# Nanobody changes at a tyrosine-centred site on a DUF2513 protein

A loop tyrosine marks the centre of this site on a DUF2513 domain-containing protein, flanked by strand residues and an acidic helix. Every structure and ranking here is a computer prediction, and no binding has been measured.

Target sequence: MVFQPNEDYNKMVMLYIRDNLTYRSSGKPIIIKPRHIWSCNKNCDYLLICLTVEYLCIKGLLIRQRNDVSPKATNIIGISEIGFEYIDLIENSSIWDKVKTGFSVDKFLSFINTGLSIAEIITKLSL

Starting nanobody: QVQLQESGGGLVQAGGSLRLSCAKSGRTLSGYPMGWFRQAPGKEREFVAAINYRGTITNYADSVKGRFTILRDKGMNTAYLQMNSLEPEDTAVYYCAAGGGSAGGGSYFEFWGQGTQVTVSS

Predicted structure:
Amino acid sequence: MVFQPNEDYNKMVMLYIRDNLTYRSSGKPIIIKPRHIWSCNKNCDYLLICLTVEYLCIKGLLIRQRNDVSPKATNIIGISEIGFEYIDLIENSSIWDKVKTGFSVDKFLSFINTGLSIAEIITKLSL
Amino acid sequence: QVQLQESGGGLVQAGGSLRLSCAKSGRTLSGYPMGWFRQAPGKEREFVAAINYRGTITNYADSVKGRFTILRDKGMNTAYLQMNSLEPEDTAVYYCAAGGGSAGGGSYFEFWGQGTQVTVSS
């Protein structure tokens, strides 16, 4: 079986981490693991969640503690600036329903690399 | 870039209250986790409080727990620190911070405000 990115999984993973990312009383970040995501989404495939997390880390949307671990052992410690811009796009409901069938993380990244703002990206994706 | 601006600092008598505000602006509209730190003269900067994007998870340093409350606006761009039962030991420059973390174990807040002075007189 060859892993193929699933945009619904990308969205679910990114939004879960955004909602649950915070810091301990020591000031250290709370570590989020694929199992934590799966515990709140038990109808989803656990291995696919692990692979989705790894994919989003490799694409630069998520920040992991170490790069040299297996997908199941990933410790998520943050969301990158580009990751937050992705979230802004996918949460714009007036646009998301129009574009999600042709949307991908790779397409989003291609627009970001041209220096466009989120508003400009939304405009281009709506055409 | 995310930009942070604190307000609400000042002079207050021991036992009093202050509310600090931190407004976030910048390129992204999405809410980062936000936090407050403070630095008293001659001391290292220390963690005070943090809040997640939704405002549903909060964390506090032991020294302020029960007296301080971190909140954020529904619009996700403003965080507040309600400080009650203030003590002279709370005197410090208070910094607002936001960020998604950084690889390699450094500070997990990428963005910092300039700070606002809180002075608690006895």

Numbering is sequential along each chain and follows no antibody scheme. In the starting nanobody, the first working design, all three binding loops (CDR1 to CDR3) contact that tyrosine, target Tyr23.

## Candidate 1

Ala50Leu + Tyr53His + Gly99Asp ranks worse than the starting design. Originally, binder Ala50 and the Gly99 backbone meet target Tyr23, while binder Tyr53 lies against target Arg18. The candidate has no reliable pose, so crowding around the target tyrosine is only a possible cause.

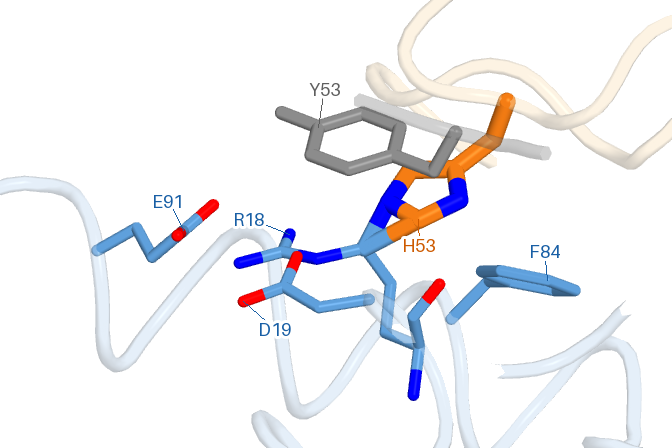
Tyr53His, with the old side chain gray, the new one orange, and target Arg18, Asp19, Phe84 and Glu91 blue. Throughout, dashed lines are the polar contacts of just the one model drawn; a bond that most other predictions lack is treated as absent in the text.

## Candidate 2

Leu29Arg + Pro33Asp + Gly100Ser also ranks worse. In the working design, the Leu29 backbone hydrogen-bonds to target Asp88, Pro33 rests on target Leu21 and Tyr23, and Gly100 pairs with the backbone of target Gly78 and Ile79. The candidate cannot be placed confidently, and no single change can be blamed.

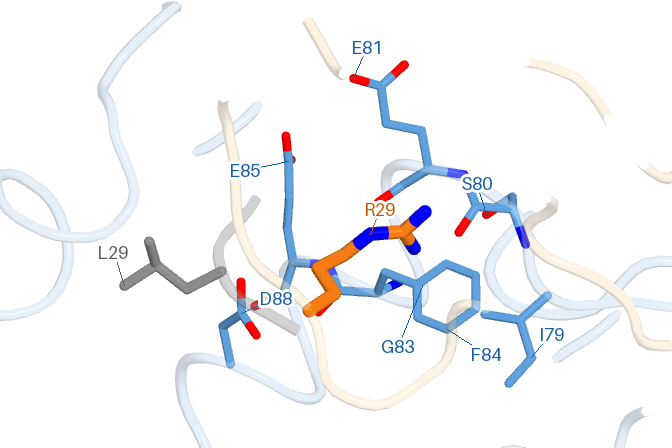
Leu29Arg laid onto the earlier pose, near target Glu81, Phe84, Glu85 and Asp88.

## Candidate 3

Asn59Phe + Gly99Phe + Phe109Val ranks about level and is not kept. Binder Phe59 and Phe99 trade hydrogen bonds to target Tyr23 for packing, with Phe59 also reaching target Thr22 and Ile30. Binder Val109 loses contact, and Ser30 leaves target Phe84. Gains and losses may cancel.

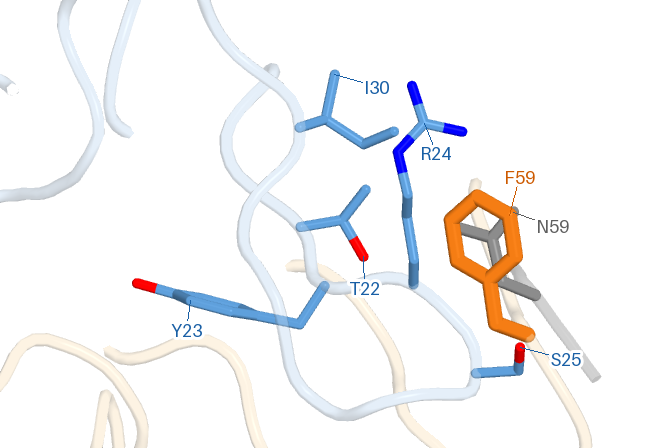
Asn59Phe beside target Thr22, Tyr23, Arg24 and Ile30.

## Candidate 4

Pro33Val + Arg54Lys + Gly104Ser ranks better and becomes the working design. In CDR1, Val33 keeps target Leu21 and Tyr23 and adds Thr22. In CDR2, Lys54 retains the salt bridge to target Asp19 without arginine's close approach to target Arg18. Binder Ser104 makes no lasting contact. Reduced repulsion and added packing may outweigh some lost CDR1 contacts, though no change is tested alone.

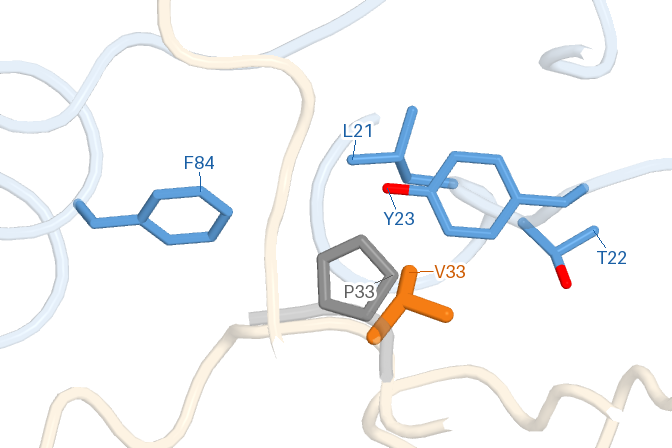
Pro33Val beside target Leu21, Thr22, Tyr23 and Phe84.

## Candidate 5

With Arg27Lys + Ser102Asn, the design ranks far better, and both changes carry forward. In CDR1, Arg27 forms a salt bridge only with target Glu85, whereas Lys27 reaches Glu81 as well, one helical turn away. In CDR3, Asn102 turns a glancing touch on target Ile63 into packing. The binder's Gly101 backbone also gains a hydrogen bond to target Tyr23. Either change, or both, could be responsible.

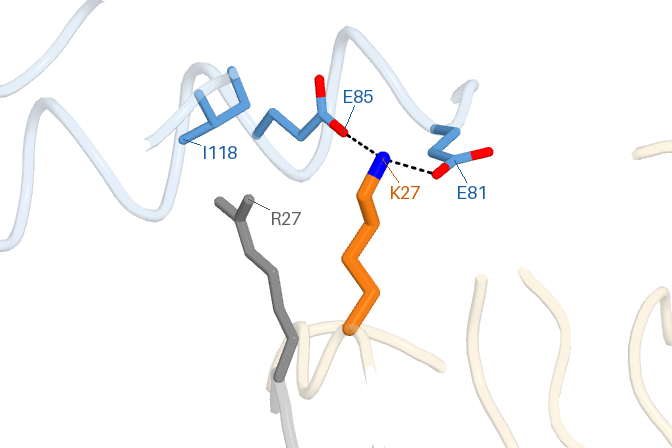
Arg27Lys near target Glu81 and Glu85.

## Candidate 6

Val33Phe + Ile57His + Phe109Tyr ranks far worse. The nanobody adopts a different pose: Phe33 loses target Leu21 and Tyr23, and position 57 moves from target Thr22 to Phe84, Ile87 and Asp88. Binder Tyr109 stays on target Tyr23 and adds Gly27. The original pose may have no room for a ring at position 33.

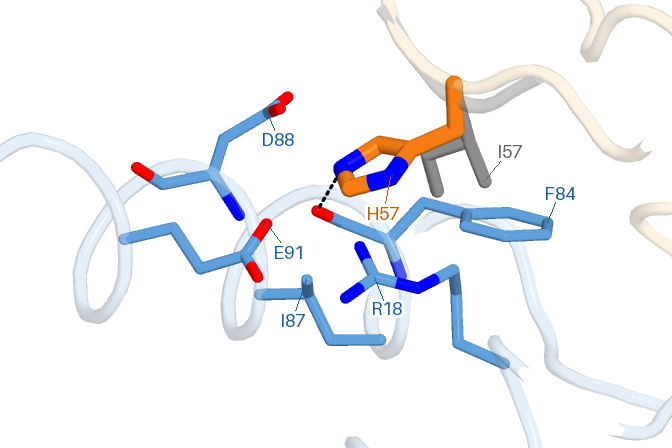
Ile57His, with the old binder laid onto the new pose, near target Phe84, Ile87 and Asp88.

## Candidate 7

On its own, Tyr108Leu ranks worse. In CDR3, Tyr108 lies against target Tyr23, Lys28 and Pro29, and its backbone hydrogen-bonds to the first of these. Leucine instead touches target Leu21, Thr22 and Tyr23, and the bonds from binder positions 108 and 101 disappear. The flat ring probably helps seat CDR3 against the target loop.

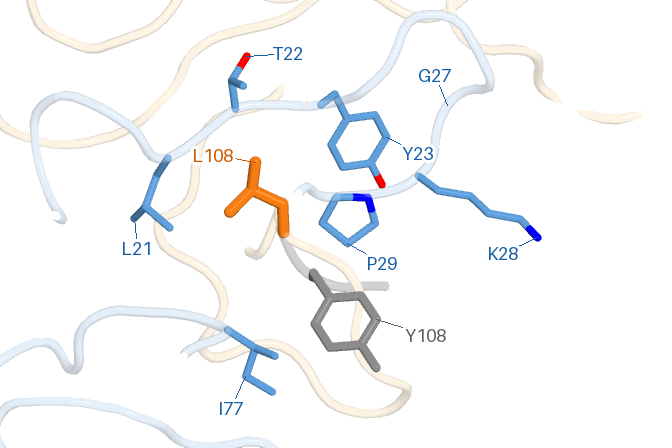
Tyr108Leu among target Leu21, Thr22, Tyr23, Lys28 and Pro29.

## Candidate 8

Val33Trp ranks far worse. Valine fits against target Leu21 and Tyr23, whereas tryptophan yields no dependable pose. This single change suggests that the space is too tight for a large aromatic group.

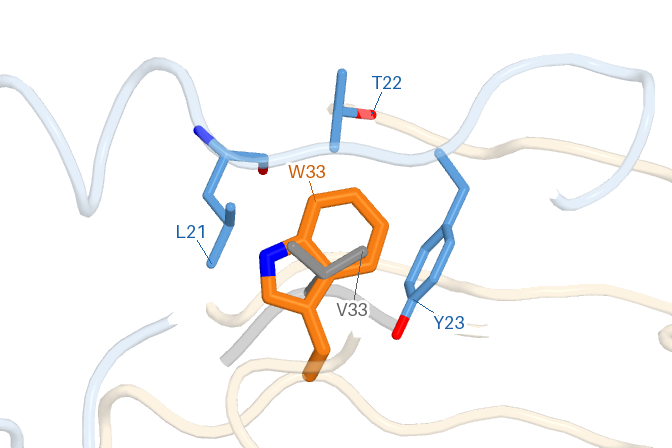
Val33Trp beside target Leu21, Thr22 and Tyr23.

## Candidate 9

A worse ranking follows Phe109Leu. Both CDR3 side chains touch target Tyr23, so the contacts do not explain the drop. A ring may simply match the tyrosine's surface more closely.

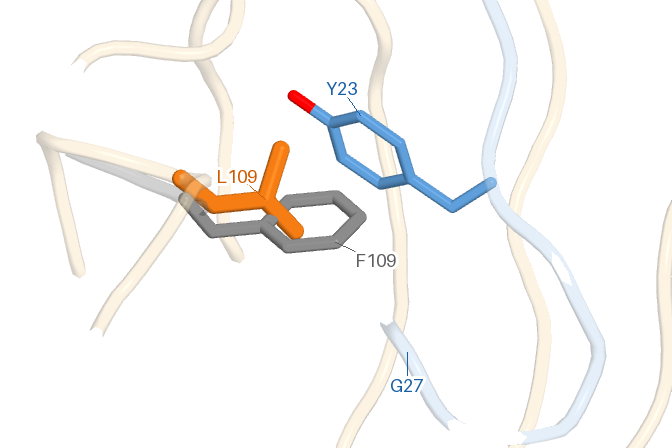
Phe109Leu near target Tyr23 and Gly27.

## Candidate 10

Lys27Ser + Ser30Gly + Phe109Met ranks far worse. Short, neutral Ser27 loses the salt bridges to target Glu81 and Glu85, and binder Leu29 and Asn102 lose packing too. Binder Gly30 only grazes the helix, much as serine does, and Met109 still meets target Tyr23. Lost charge pairing is a plausible cause, but it is not isolated.

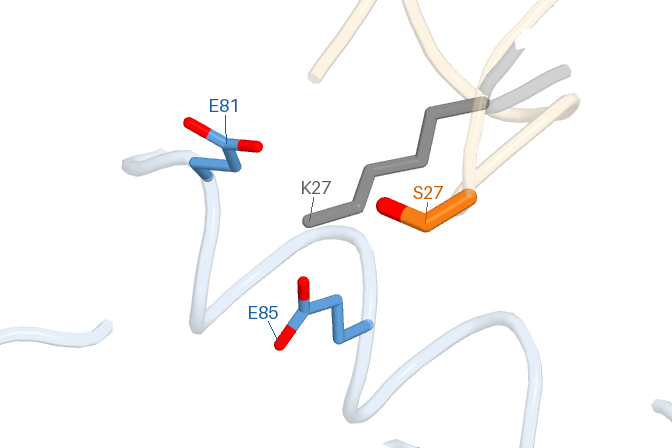
Lys27Ser near target Glu81 and Glu85.

## Candidate 11

Ala103Arg ranks better and joins the working design. Neither residue at this CDR3 position holds a target contact, so there is no direct explanation. The binder's Gly100 backbone gains a hydrogen bond to target Tyr23, which hints at an effect on loop shape.

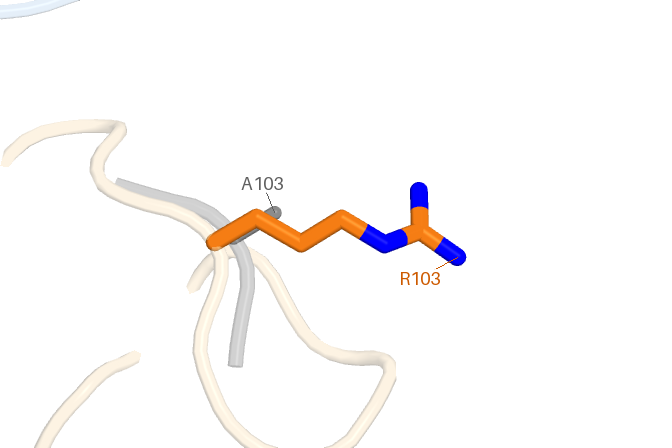
Ala103Arg, with no target residue close enough to draw.

## Candidate 12

Together, Ile57Tyr + Tyr108Thr rank far worse. They replace the isoleucine resting on target Asn20 and Thr22 and the ring spanning target Tyr23, Lys28 and Pro29. No credible pose emerges. Losing the ring may contribute, as in candidate 7, and so may the added bulk at position 57.

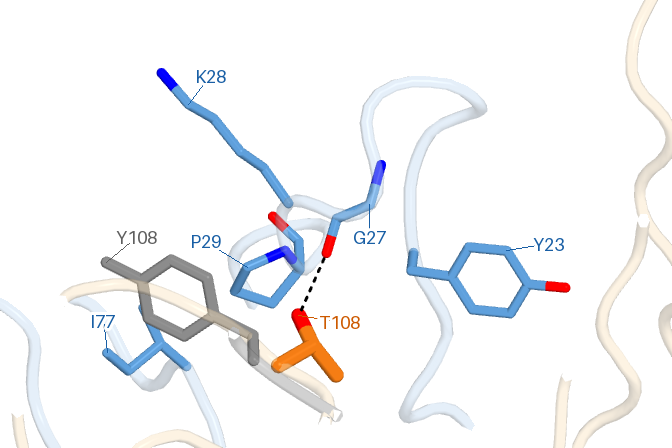
Tyr108Thr near target Tyr23, Lys28 and Pro29.

## Candidate 13

Gly31Asp + Val33Tyr likewise ranks far worse. Binder Gly31 only brushes target Arg18 and Phe84, while Val33 sits against target Leu21 and Tyr23. The candidate's placement is uncertain. The result fits poor tolerance of rings at position 33, although the aspartate may share responsibility.

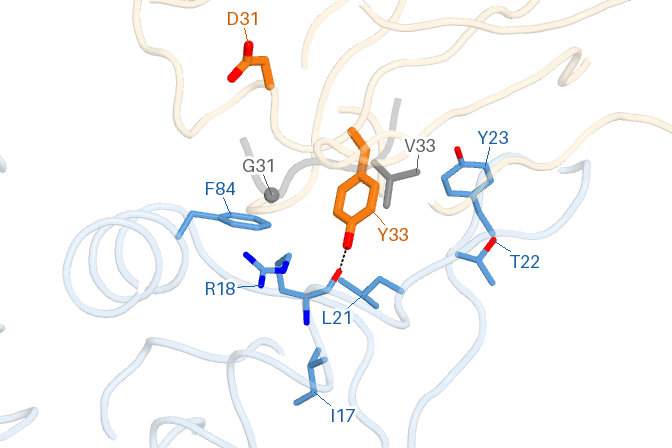
Gly31Asp + Val33Tyr near target Arg18, Leu21, Tyr23 and Phe84.

## Candidate 14

The design ranks worse with Tyr53Lys. In CDR2, lysine keeps tyrosine's packing against target Arg18 and adds a salt bridge to target Glu91, but it brings two positive charges together. Binder Gly100 loses its bond to target Tyr23, and binder Tyr108 its packing there. These costs appear to outweigh the new bridge.

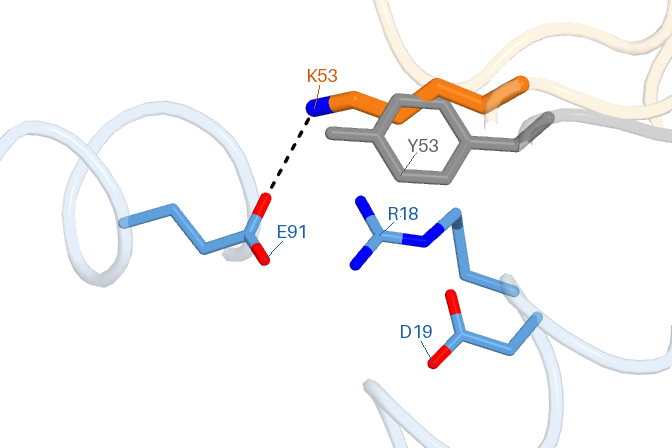
Tyr53Lys beside target Arg18, Asp19 and Glu91.

## Candidate 15

Tyr32Phe + Gly100Arg + Phe109Ser ranks far worse. The pose shifts, and binder Phe32 leaves target Phe84. Binder Arg100 packs there instead, giving up glycine's bonds to target Tyr23 and Ile79. Binder Ser109 swaps packing for hydrogen bonds to target Tyr23, and Lys27 loses both salt bridges. The new contacts seemingly cannot offset this disruption.

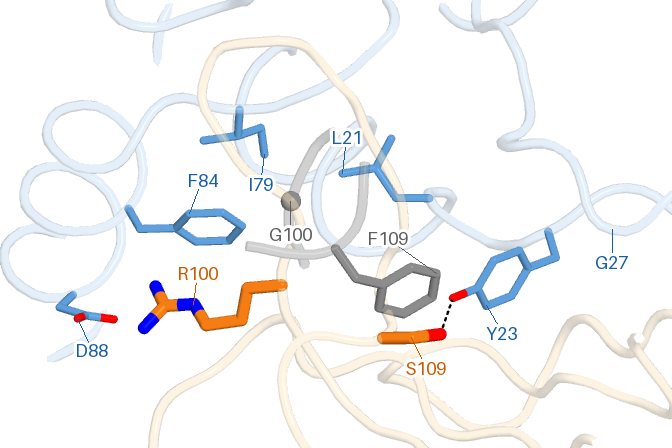
Gly100Arg + Phe109Ser near target Tyr23, Ile79 and Phe84.

## Candidate 16

Gly100Asp alone ranks far worse. Glycine's backbone bonds to target Tyr23 and Ile79, whereas aspartate leaves the nanobody without a convincing pose. Serine and arginine here also appear in worse-ranked candidates, so this close approach probably leaves little room for a side chain.

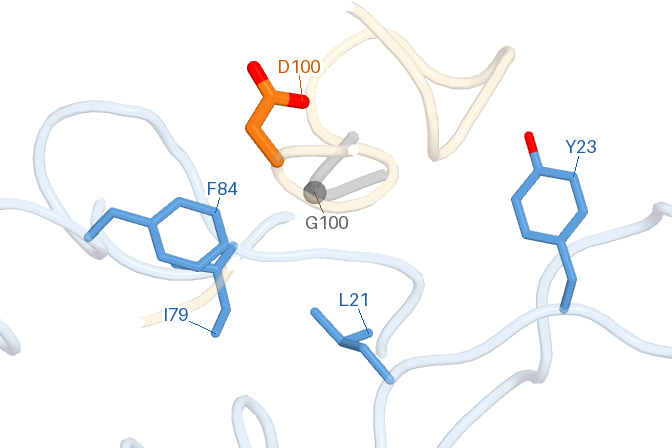
Gly100Asp near target Leu21, Tyr23, Ile79 and Phe84.

## The final design

The best design comes from candidate 11 and carries Arg27Lys + Pro33Val + Arg54Lys + Ser102Asn + Ala103Arg + Gly104Ser. It ranks far better than the start, and its interface is predicted with confidence.

Final sequence: QVQLQESGGGLVQAGGSLRLSCAKSGKTLSGYVMGWFRQAPGKEREFVAAINYKGTITNYADSVKGRFTILRDKGMNTAYLQMNSLEPEDTAVYYCAAGGGNRSGGSYFEFWGQGTQVTVSS

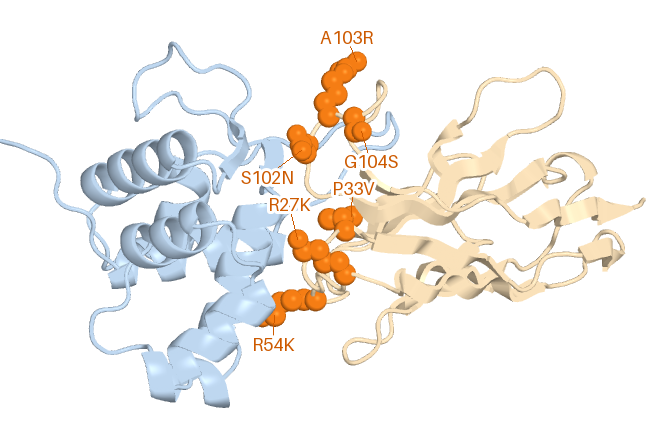
The final complex, with the target pale blue, the binder pale orange and the changed side chains as orange spheres.

## What this target wants

The predictions favor surrounding target Tyr23 with aromatic rings at binder positions 108 and 109, a compact nonpolar residue such as valine at 33, and backbone hydrogen bonds from 100, 101 and 108. Glycine is favored at 100, where it also pairs with target Ile79.

Around this core, the best-ranked designs place Lys27 between target Glu81 and Glu85, Lys54 at target Asp19, and Asn102 on target Ile63, although each arrives with other changes. Neutral Tyr53 suits target Arg18, and binder Arg103 seems to help indirectly.

The predictions disfavor large rings at binder position 33, side chains at 100, positive charge at 53, and leucine in place of either CDR3 ring.